# A nanobody against a halobacterial GNAT acetyltransferase

The starting design is a 125-residue nanobody that lies across a helix and the neighbouring strands of a GNAT family acetyltransferase from Halobacteria. All structures and outcomes here come from computational assessment of the interface, with no experimental measurement.

Target sequence: MTDLLESSSLSVRRVEQADAPALATLYRRAYQTAADEGFPSNMVDIEADTVSSWLERDATTILAETEADTPIGTARLLEERDVPYAERLAVDPDWQGQGIGAQLMDQLESIAQEKGYDRVQLSTYTGHPFLLEWYRNRGYERTETREVADRPYDMCSMEKPL

Starting nanobody: QVQLVESGGGSVQAGGSLRLSCAASGRTIIPAVRAWFRQAPGKERENVAVIRVILETTYYAESVKGRFTISRDNAKNTVYLQMNSLKPEDTAVYYCAANTKGSRYPGLPEAYSYWGQGTQVTVSS

The predicted pose of the binder on its target:
């Protein structure tokens, strides 16, 4: 037995339709943390069929997994328009605080750059205790585009040149 | 804390084949780009092949194009370099490399933050 080195590593891949149930579970778990912090959304109850319908859109959705194929994080790049939109970043609560969210964003930005896009857009909670600054530290700047929100919190749009 | 470990090096006659492997372990690192470099005695380290993880696009140095193939095993976060039709000038220490961010210039060593310790490949005439 043994190993010359610790064998654990994380991998990332494109999501397929069959992954919809696993994604739904990951979204529900991750967004429950946001809801507990004052940012409730329908994501805490997202169903696999709804996720399956999202996977039909013009988008690149990625999934990070442990060596045992346990899903731990996901993000997607919506490519319906001339400027791609990063959305649905989620990291399993047991894995938060370990830089996985940053690495998933790095993946989306790299995908956008390789496909020839010159910037990436996203939206985030205006009142979140750290997310707005976190994206700013990644090179995103708040834009003047107003976000239409129907929730008990405000959202703002941000954009990063590639 | 991140370990990239190369294996599969060795000695082979010209015209032969070798397959190098590079396994990543030891941390919560999710590479966006993986690459192979090589360094012959007295020379600068040079890029041999690159693979971008999600889009699976590849790049090869002109000197190895058509003879070497980079590939990845999604399940094991392992990359391979299949080296066919080996020549004495392929003799070098081969290093695998990785980074969590993509780069516009993935053939440059500066694009990579994580490196293996290297494996020797020797091709005799």
């Amino acid at each position: 037995m043994t190993d010359l080195l610790e064998s654990s590593s994380l991998s990332v891949r494109r999501v397929e339709q069959a992954d919809a149930p696993a994604l739904a579970t990951l979204y529900r778990r991750a967004y429950q943390t946001a809801a507990d912090e004052g940012f409730p959304s329908n994501m805490v109850d997202i169903e696999a069929d709804t996720v399956s319908s999202w996977l039909e859109r013009d988008a690149t959705t990625i999934l990070a997994e442990t060596e045992a194929d346990t899903p731990i994080g996901t993000a997607r790049l919506l490519e319906e328009r001339d400027v791609p939109y990063a959305e649905r970043l989620a990291v399993d609560p047991d894995w938060q605080g370990q830089g996985i969210g940053a690495q998933l964003m790095d993946q989306l930005e790299s995908i956008a750059q390789e496909k020839g896009y010159d910037r990436v857009q996203l939206s985030t909670y205006t009142g979140h205790p750290f997310l707005l600054e976190w994206y700013r530290n990644r090179g995103y700047e708040r834009t003047e585009t107003r976000e239409v929100a129907d929730r008990p919190y405000d959202m703002c749009s941000m954009e990063k040149p590639l | 804390q991140v370990q990239l470990v190369e294996s599969g090096g060795g000695s082979v006659q010209a015209g032969g084949s070798l397959r190098l492997s590079c396994a990543a372990s030891g941390r919560t690192i999710i590479p966006a780009v993986r690459a192979w470099f090589r360094q012959a005695p007295g020379k600068e380290r040079e890029n041999v092949a690159v693979i971008r993880v999600i889009l699976e696009t590849t790049y090869y140095a002109e000197s190895v194009k058509g003879r070497f193939t980079i590939s990845r095993d999604n399940a094991k976060n392992t990359v391979y370099l299949q080296m066919n039709s080996l020549k004495p000038e392929d003799t070098a220490v081969y290093y695998c490399a990785a980074n969590t961010k993509g780069s516009r210039y993935p053939g440059l060593p500066e694009a990579y933050s994580y490196w293996g310790q290297g494996t020797q490949v020797t091709v005799s005439s």

Numbering is sequential along each chain and follows no antibody scheme. In CDR1, I30 rests against target L10, V12, I100 and Q103, while the loop's backbone hydrogen-bonds to target Q103 and Q107. In CDR2, I54 sits among target V12, R13, R14, I62 and I111, with R52 and L55 beside target E114. CDR3 follows the target helix from Q103 to Q113, and framework residues bond to the strand running from S9 to V12.

Every swap is in the nanobody, and each variant is compared with the parent sequence, the best design up to that point.

## The loops along the target helix

The variant T28S/P31V/A32L/I54S ranks far lower, and no reliable binding pose emerges. In the parent, T28 and P31 make backbone hydrogen bonds to the target helix, A32 only grazes it, and I54 covers a largely nonpolar patch. Serine would cover that patch poorly, but any of the swaps could be responsible. The starting design remains the parent sequence.

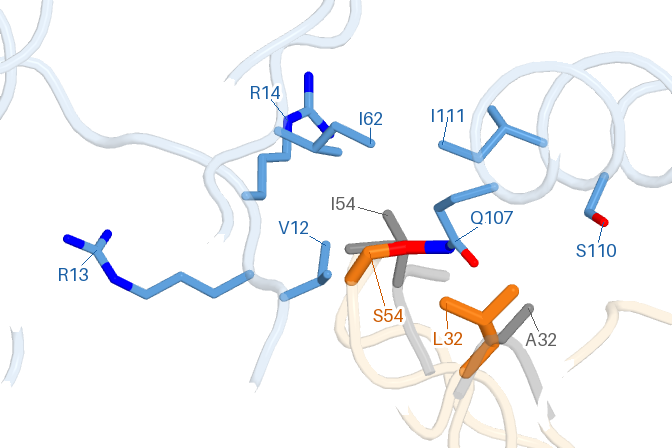
I54S and A32L near target V12, I62, Q107 and I111, with old side chains in gray, new ones in orange and target residues in blue. Each close-up shows one of several predicted models, with close polar atoms joined by dashes; the text goes by what most predictions agree on, which may be fewer bonds.

With R52→F, the modelled interface improves. Arginine both packs against target E114 and forms a salt bridge with it, whereas phenylalanine keeps only the packing. An exposed salt bridge may barely repay the cost of stripping water from its charges, so a ring lying against the glutamate could serve better. F52 enters the parent sequence.

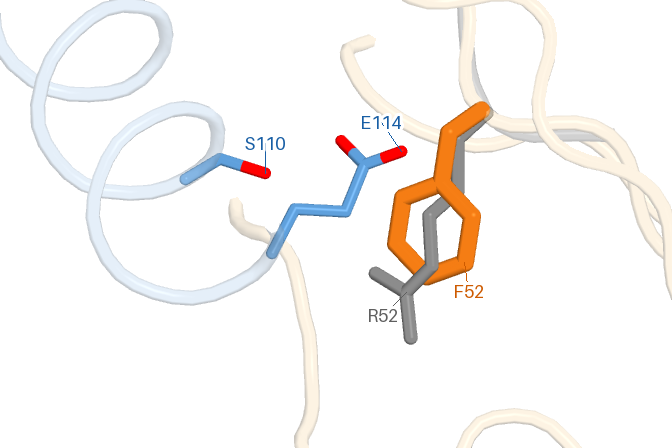
R52F beside target S110 and E114.

I54→Y is predicted to be severely damaging and is discarded. Isoleucine fits between the target's strands and I111 of its helix, but the tyrosine variant has no dependable pose. The rigid ring and its hydroxyl may be hard to accommodate, though there are no new contacts to confirm this.

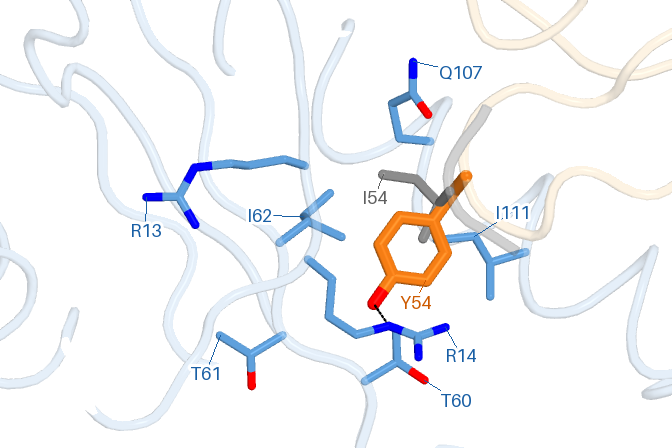
I54Y among target R13, R14, I62 and I111.

G26→A/P31→E/F52→Y/R104→N also ranks far lower, leaving the parent unchanged. G26 scarcely reaches target S8, but the others have clear roles in the parent: P31 bonds to target Q107, F52 packs against E114, and R104 lies along Q113 while bonding to the backbone of L162. The shorter asparagine might not span that distance. Without a credible pose, however, the loss cannot be assigned to one swap.

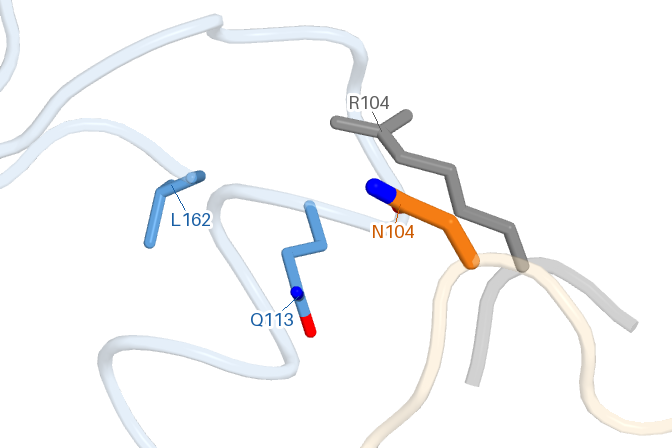
R104N near target Q113 and L162.

## The groove between strands and helix

The combination I29→V/I30→L/P31→F/L108→E is predicted to be advantageous and becomes the parent sequence. L30 retains isoleucine's contacts with target L10, V12 and Q103 and also reaches S11, A64 and L104. The backbone bonds from positions 30 and 31 survive, V29 stays peripheral, and position 108 has no consistent target contact before or after. Leucine branches farther from the backbone and may fill the groove better, although its contribution is not isolated.

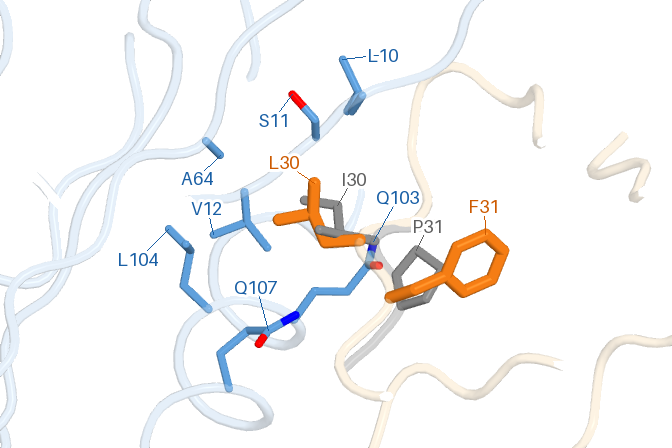
I30L and P31F with target L10, V12, A64, Q103, L104 and Q107.

L55→Y is predicted to be neutral. Leucine packs against target I111, E114 and K115. Tyrosine gives up E114, reaches R14 and T60, and hydrogen-bonds to T60 and K115. These bonds may simply replace ones the same groups made with water, and the parent keeps L55.

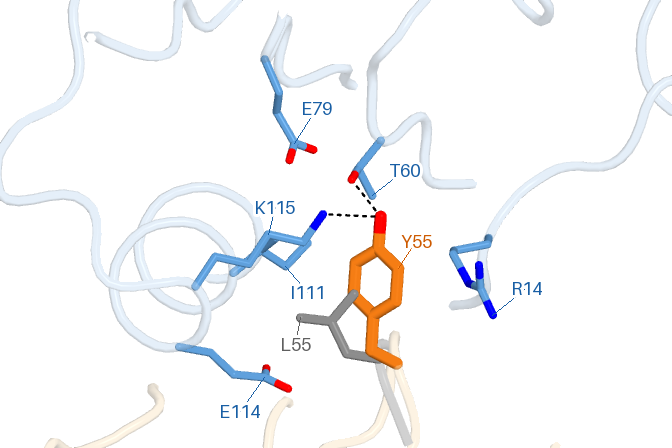
L55Y among target R14, T60, I111, E114 and K115.

For I54→W, the ranking hardly moves, so isoleucine stays. Tryptophan retains the old partners and adds packing and hydrogen bonds at target Q107 and E114, plus a bond from its backbone to R14. The pose shifts, however: nanobody R27 gains contacts with target S9 and L10, while L30 loses target A64 and T57 loses its bond to E114. Gains and losses appear to cancel. Since this larger ring is tolerated, size alone cannot explain the tyrosine result at position 54.

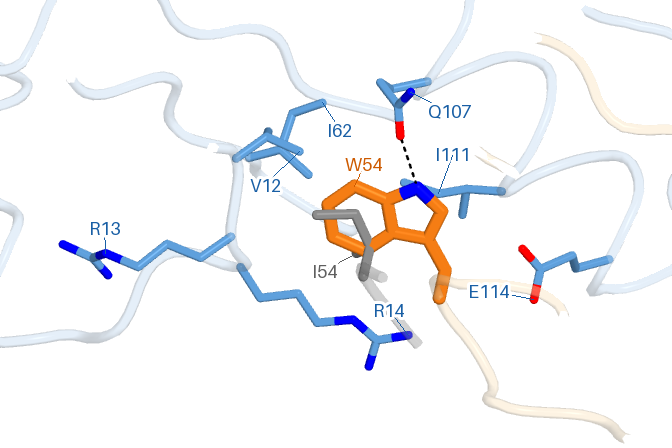
I54W with target V12, R14, I62, Q107, I111 and E114.

L30→N/L55→H/T100→A/K101→S is predicted to be strongly deleterious and is dropped. It yields no trustworthy pose. Polar side chains replace the leucines that pack in the groove and against target I111, while the CDR3 swaps shorten K101, which leans on target D106, and the marginal T100. Lost hydrophobic packing is a plausible cause, but the effects cannot be separated.

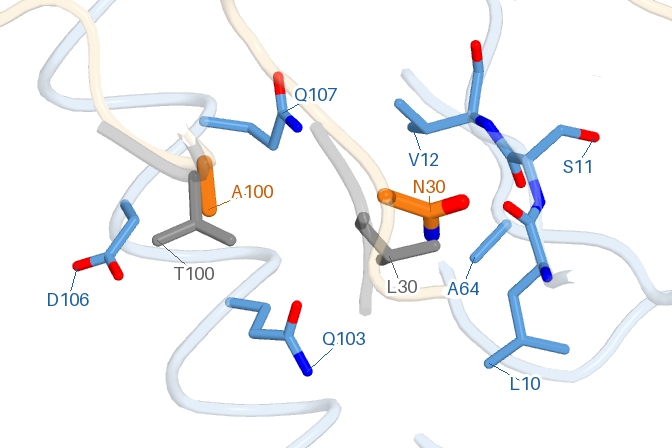
L30N and T100A near target L10, V12, Q103 and D106, with the variant laid onto the parent's pose.

With L30→H alone, the modelled interface deteriorates sharply. Of leucine's packing partners, histidine keeps only target V12. The pose moves, and the backbone bonds from positions 28, 30 and 31 to target Q103 and Q107 disappear. This suggests that an aliphatic side chain in the groove holds CDR1 in place for those bonds, which a polar ring fails to do. L30 is retained.

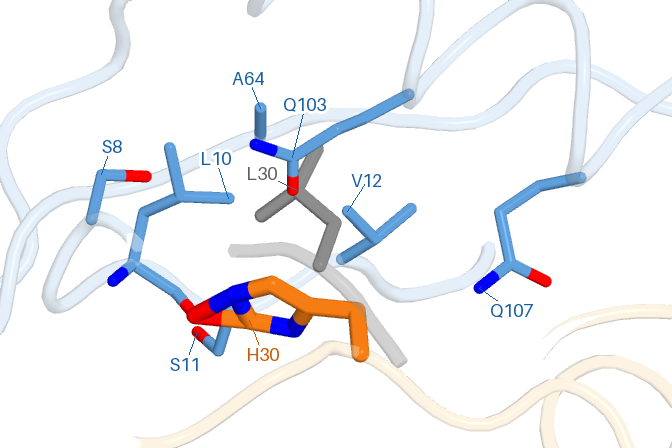
L30H beside target L10, V12, A64, Q103 and Q107.

## The target's N-terminal segment and the CDR2 patch

T28→P/V29→I is predicted to be tolerated, without a gain, and is not carried forward. Proline, which has no backbone NH, trades threonine's contact with target Q98 and backbone bond to Q103 for packing against L10. Position 29 remains marginal, and framework N74 gains a bond to target S11. The bond from position 28 to Q103 thus seems replaceable.

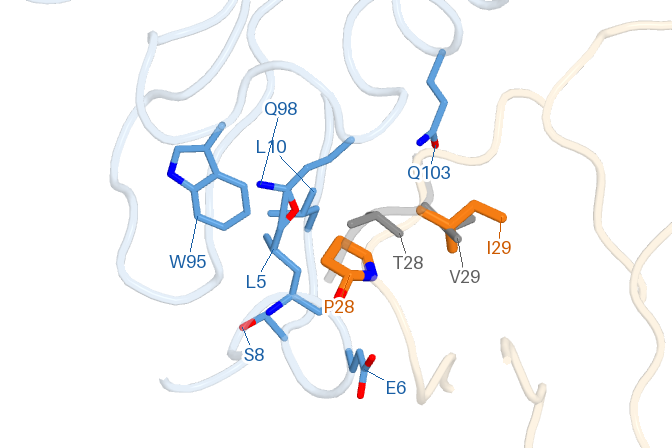
T28P and V29I near target L10, Q98 and Q103.

I54→V is predicted to bind better, and valine joins the parent sequence. One carbon smaller, it lets go of target R13 but still packs against V12, R14, I62 and I111. It may settle into the patch more easily, although the contacts alone do not explain the gain.

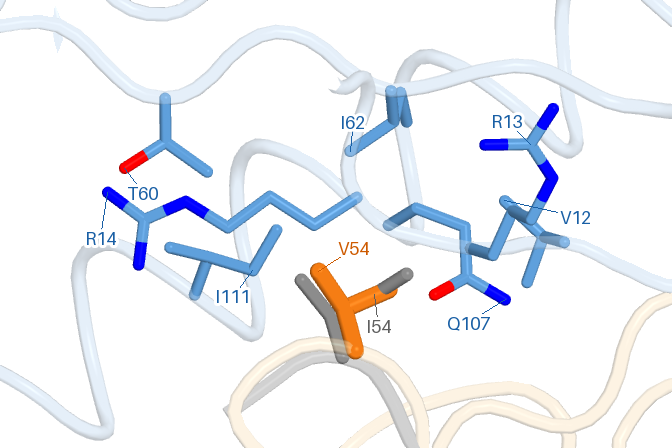
I54V among target V12, R13, R14, I62 and I111.

The pair T28→D/L55→Y ranks far lower and is set aside. D28 preserves the backbone bond to target Q103, and Y55 makes the same contacts as before, including bonds to T60 and K115, so the contacts offer no clear cause. Tyrosine's earlier neutrality casts suspicion on the aspartate, whose charge may be unwelcome near target E6. Yet Y55 now neighbours V54, so that inference is uncertain.

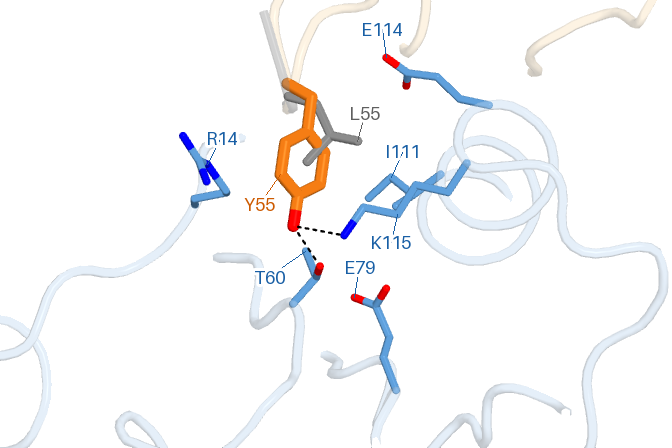
L55Y with target R14, T60, I111 and K115.

G26→Q/L30→S/F31→L/V54→M is predicted to bind worse, and the parent stands. Q26 loses glycine's faint contact with the target, L31 keeps the backbone bond to Q107, and M54 extends to R13 and Q107. S30 still bonds to target Q103 and Q107, but packs only against V12. The pose shifts, and framework N77 loses its bonds to target S9 and L10. An underfilled groove would fit the other results at position 30, though the swaps are not tested separately.

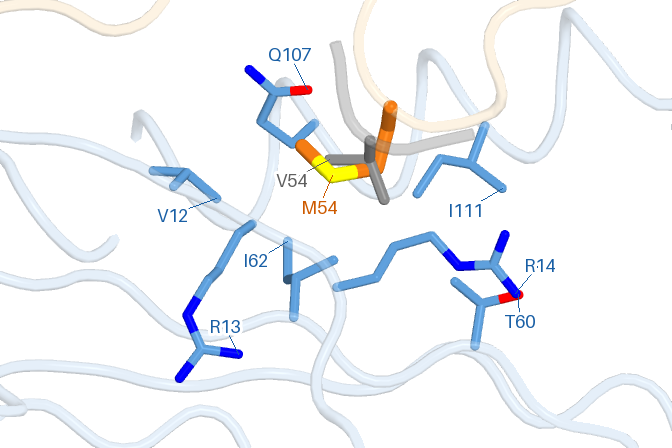
V54M among target V12, R13, R14, I62, Q107 and I111.

## The edges of CDR1 and CDR3

T28→G/G102→S is predicted to be beneficial and becomes the parent sequence. G28 exchanges the bond to target Q103 for backbone-to-backbone bonds with L5 and S8, perhaps through glycine's flexibility, and nanobody R27 now packs against L5. G102 bonded only to target S110. Serine keeps that bond and adds others to Q113, E114 and the S110 backbone. These gains seem to outweigh losses elsewhere, including the contacts of L55 and T57 with target E114, but either swap could supply the benefit.

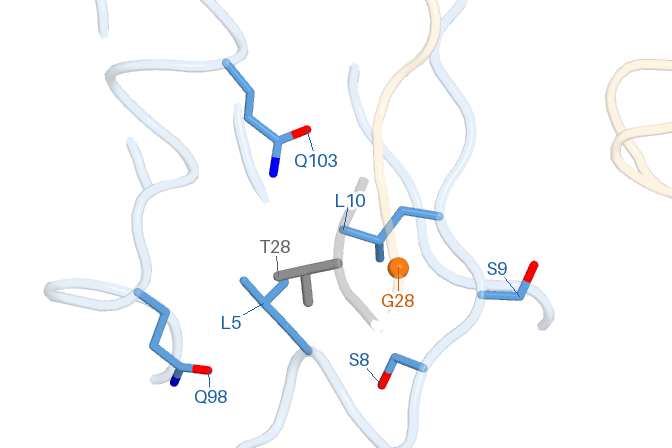
T28G near target L5, S8 and Q103.

S102→R ranks far lower and is not kept. Arginine packs against target S110 and E114 and retains the backbone bond to S110, but loses serine's other hydrogen bonds and forms no salt bridge with E114. Nanobody R104 also releases target Q113 and L162, and G28 loses its bond to L5. The site appears to suit a small residue that can sit close to the helix.

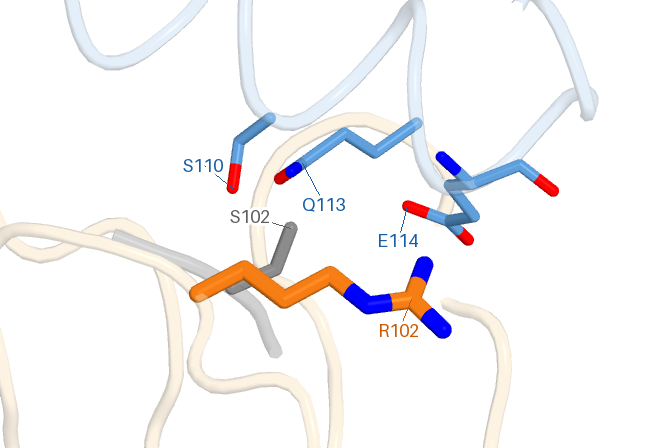
S102R beside target S110, Q113 and E114.

## What the target favors

The best design overall carries T28→G/I29→V/I30→L/P31→F/R52→F/I54→V/G102→S/L108→E. It ranks far higher than the start, and its interface is predicted with confidence.

Final nanobody: QVQLVESGGGSVQAGGSLRLSCAASGRGVLFAVRAWFRQAPGKERENVAVIFVVLETTYYAESVKGRFTISRDNAKNTVYLQMNSLKPEDTAVYYCAANTKSSRYPGEPEAYSYWGQGTQVTVSS

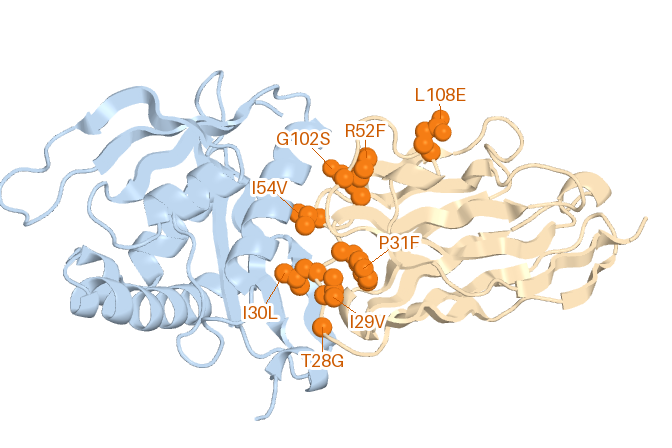
The final complex, with the target in pale blue, the nanobody in pale orange and side chains that differ from the start as orange spheres.

The predictions favor aliphatic side chains at two nanobody positions: leucine at 30, in the groove by target L10, A64 and Q103, and valine at 54, against target V12, R14, I62 and I111. The backbone of positions 30 and 31 should stay within bonding distance of target Q103 and Q107. At 52, phenylalanine is preferred to arginine beside target E114, and leucine suffices at 55. Glycine at 28 and serine at 102 are favored as a pair, bonding to the target's N-terminal segment and to S110, Q113 and E114 respectively, with R104 reaching target Q113 and L162.

The models argue against histidine at 30, tyrosine at 54 and arginine at 102, and less certainly against other polar residues at 30 and aspartate at 28. Extra contacts alone are a poor guide: tryptophan at 54 and tyrosine at 55 each add some without a predicted gain.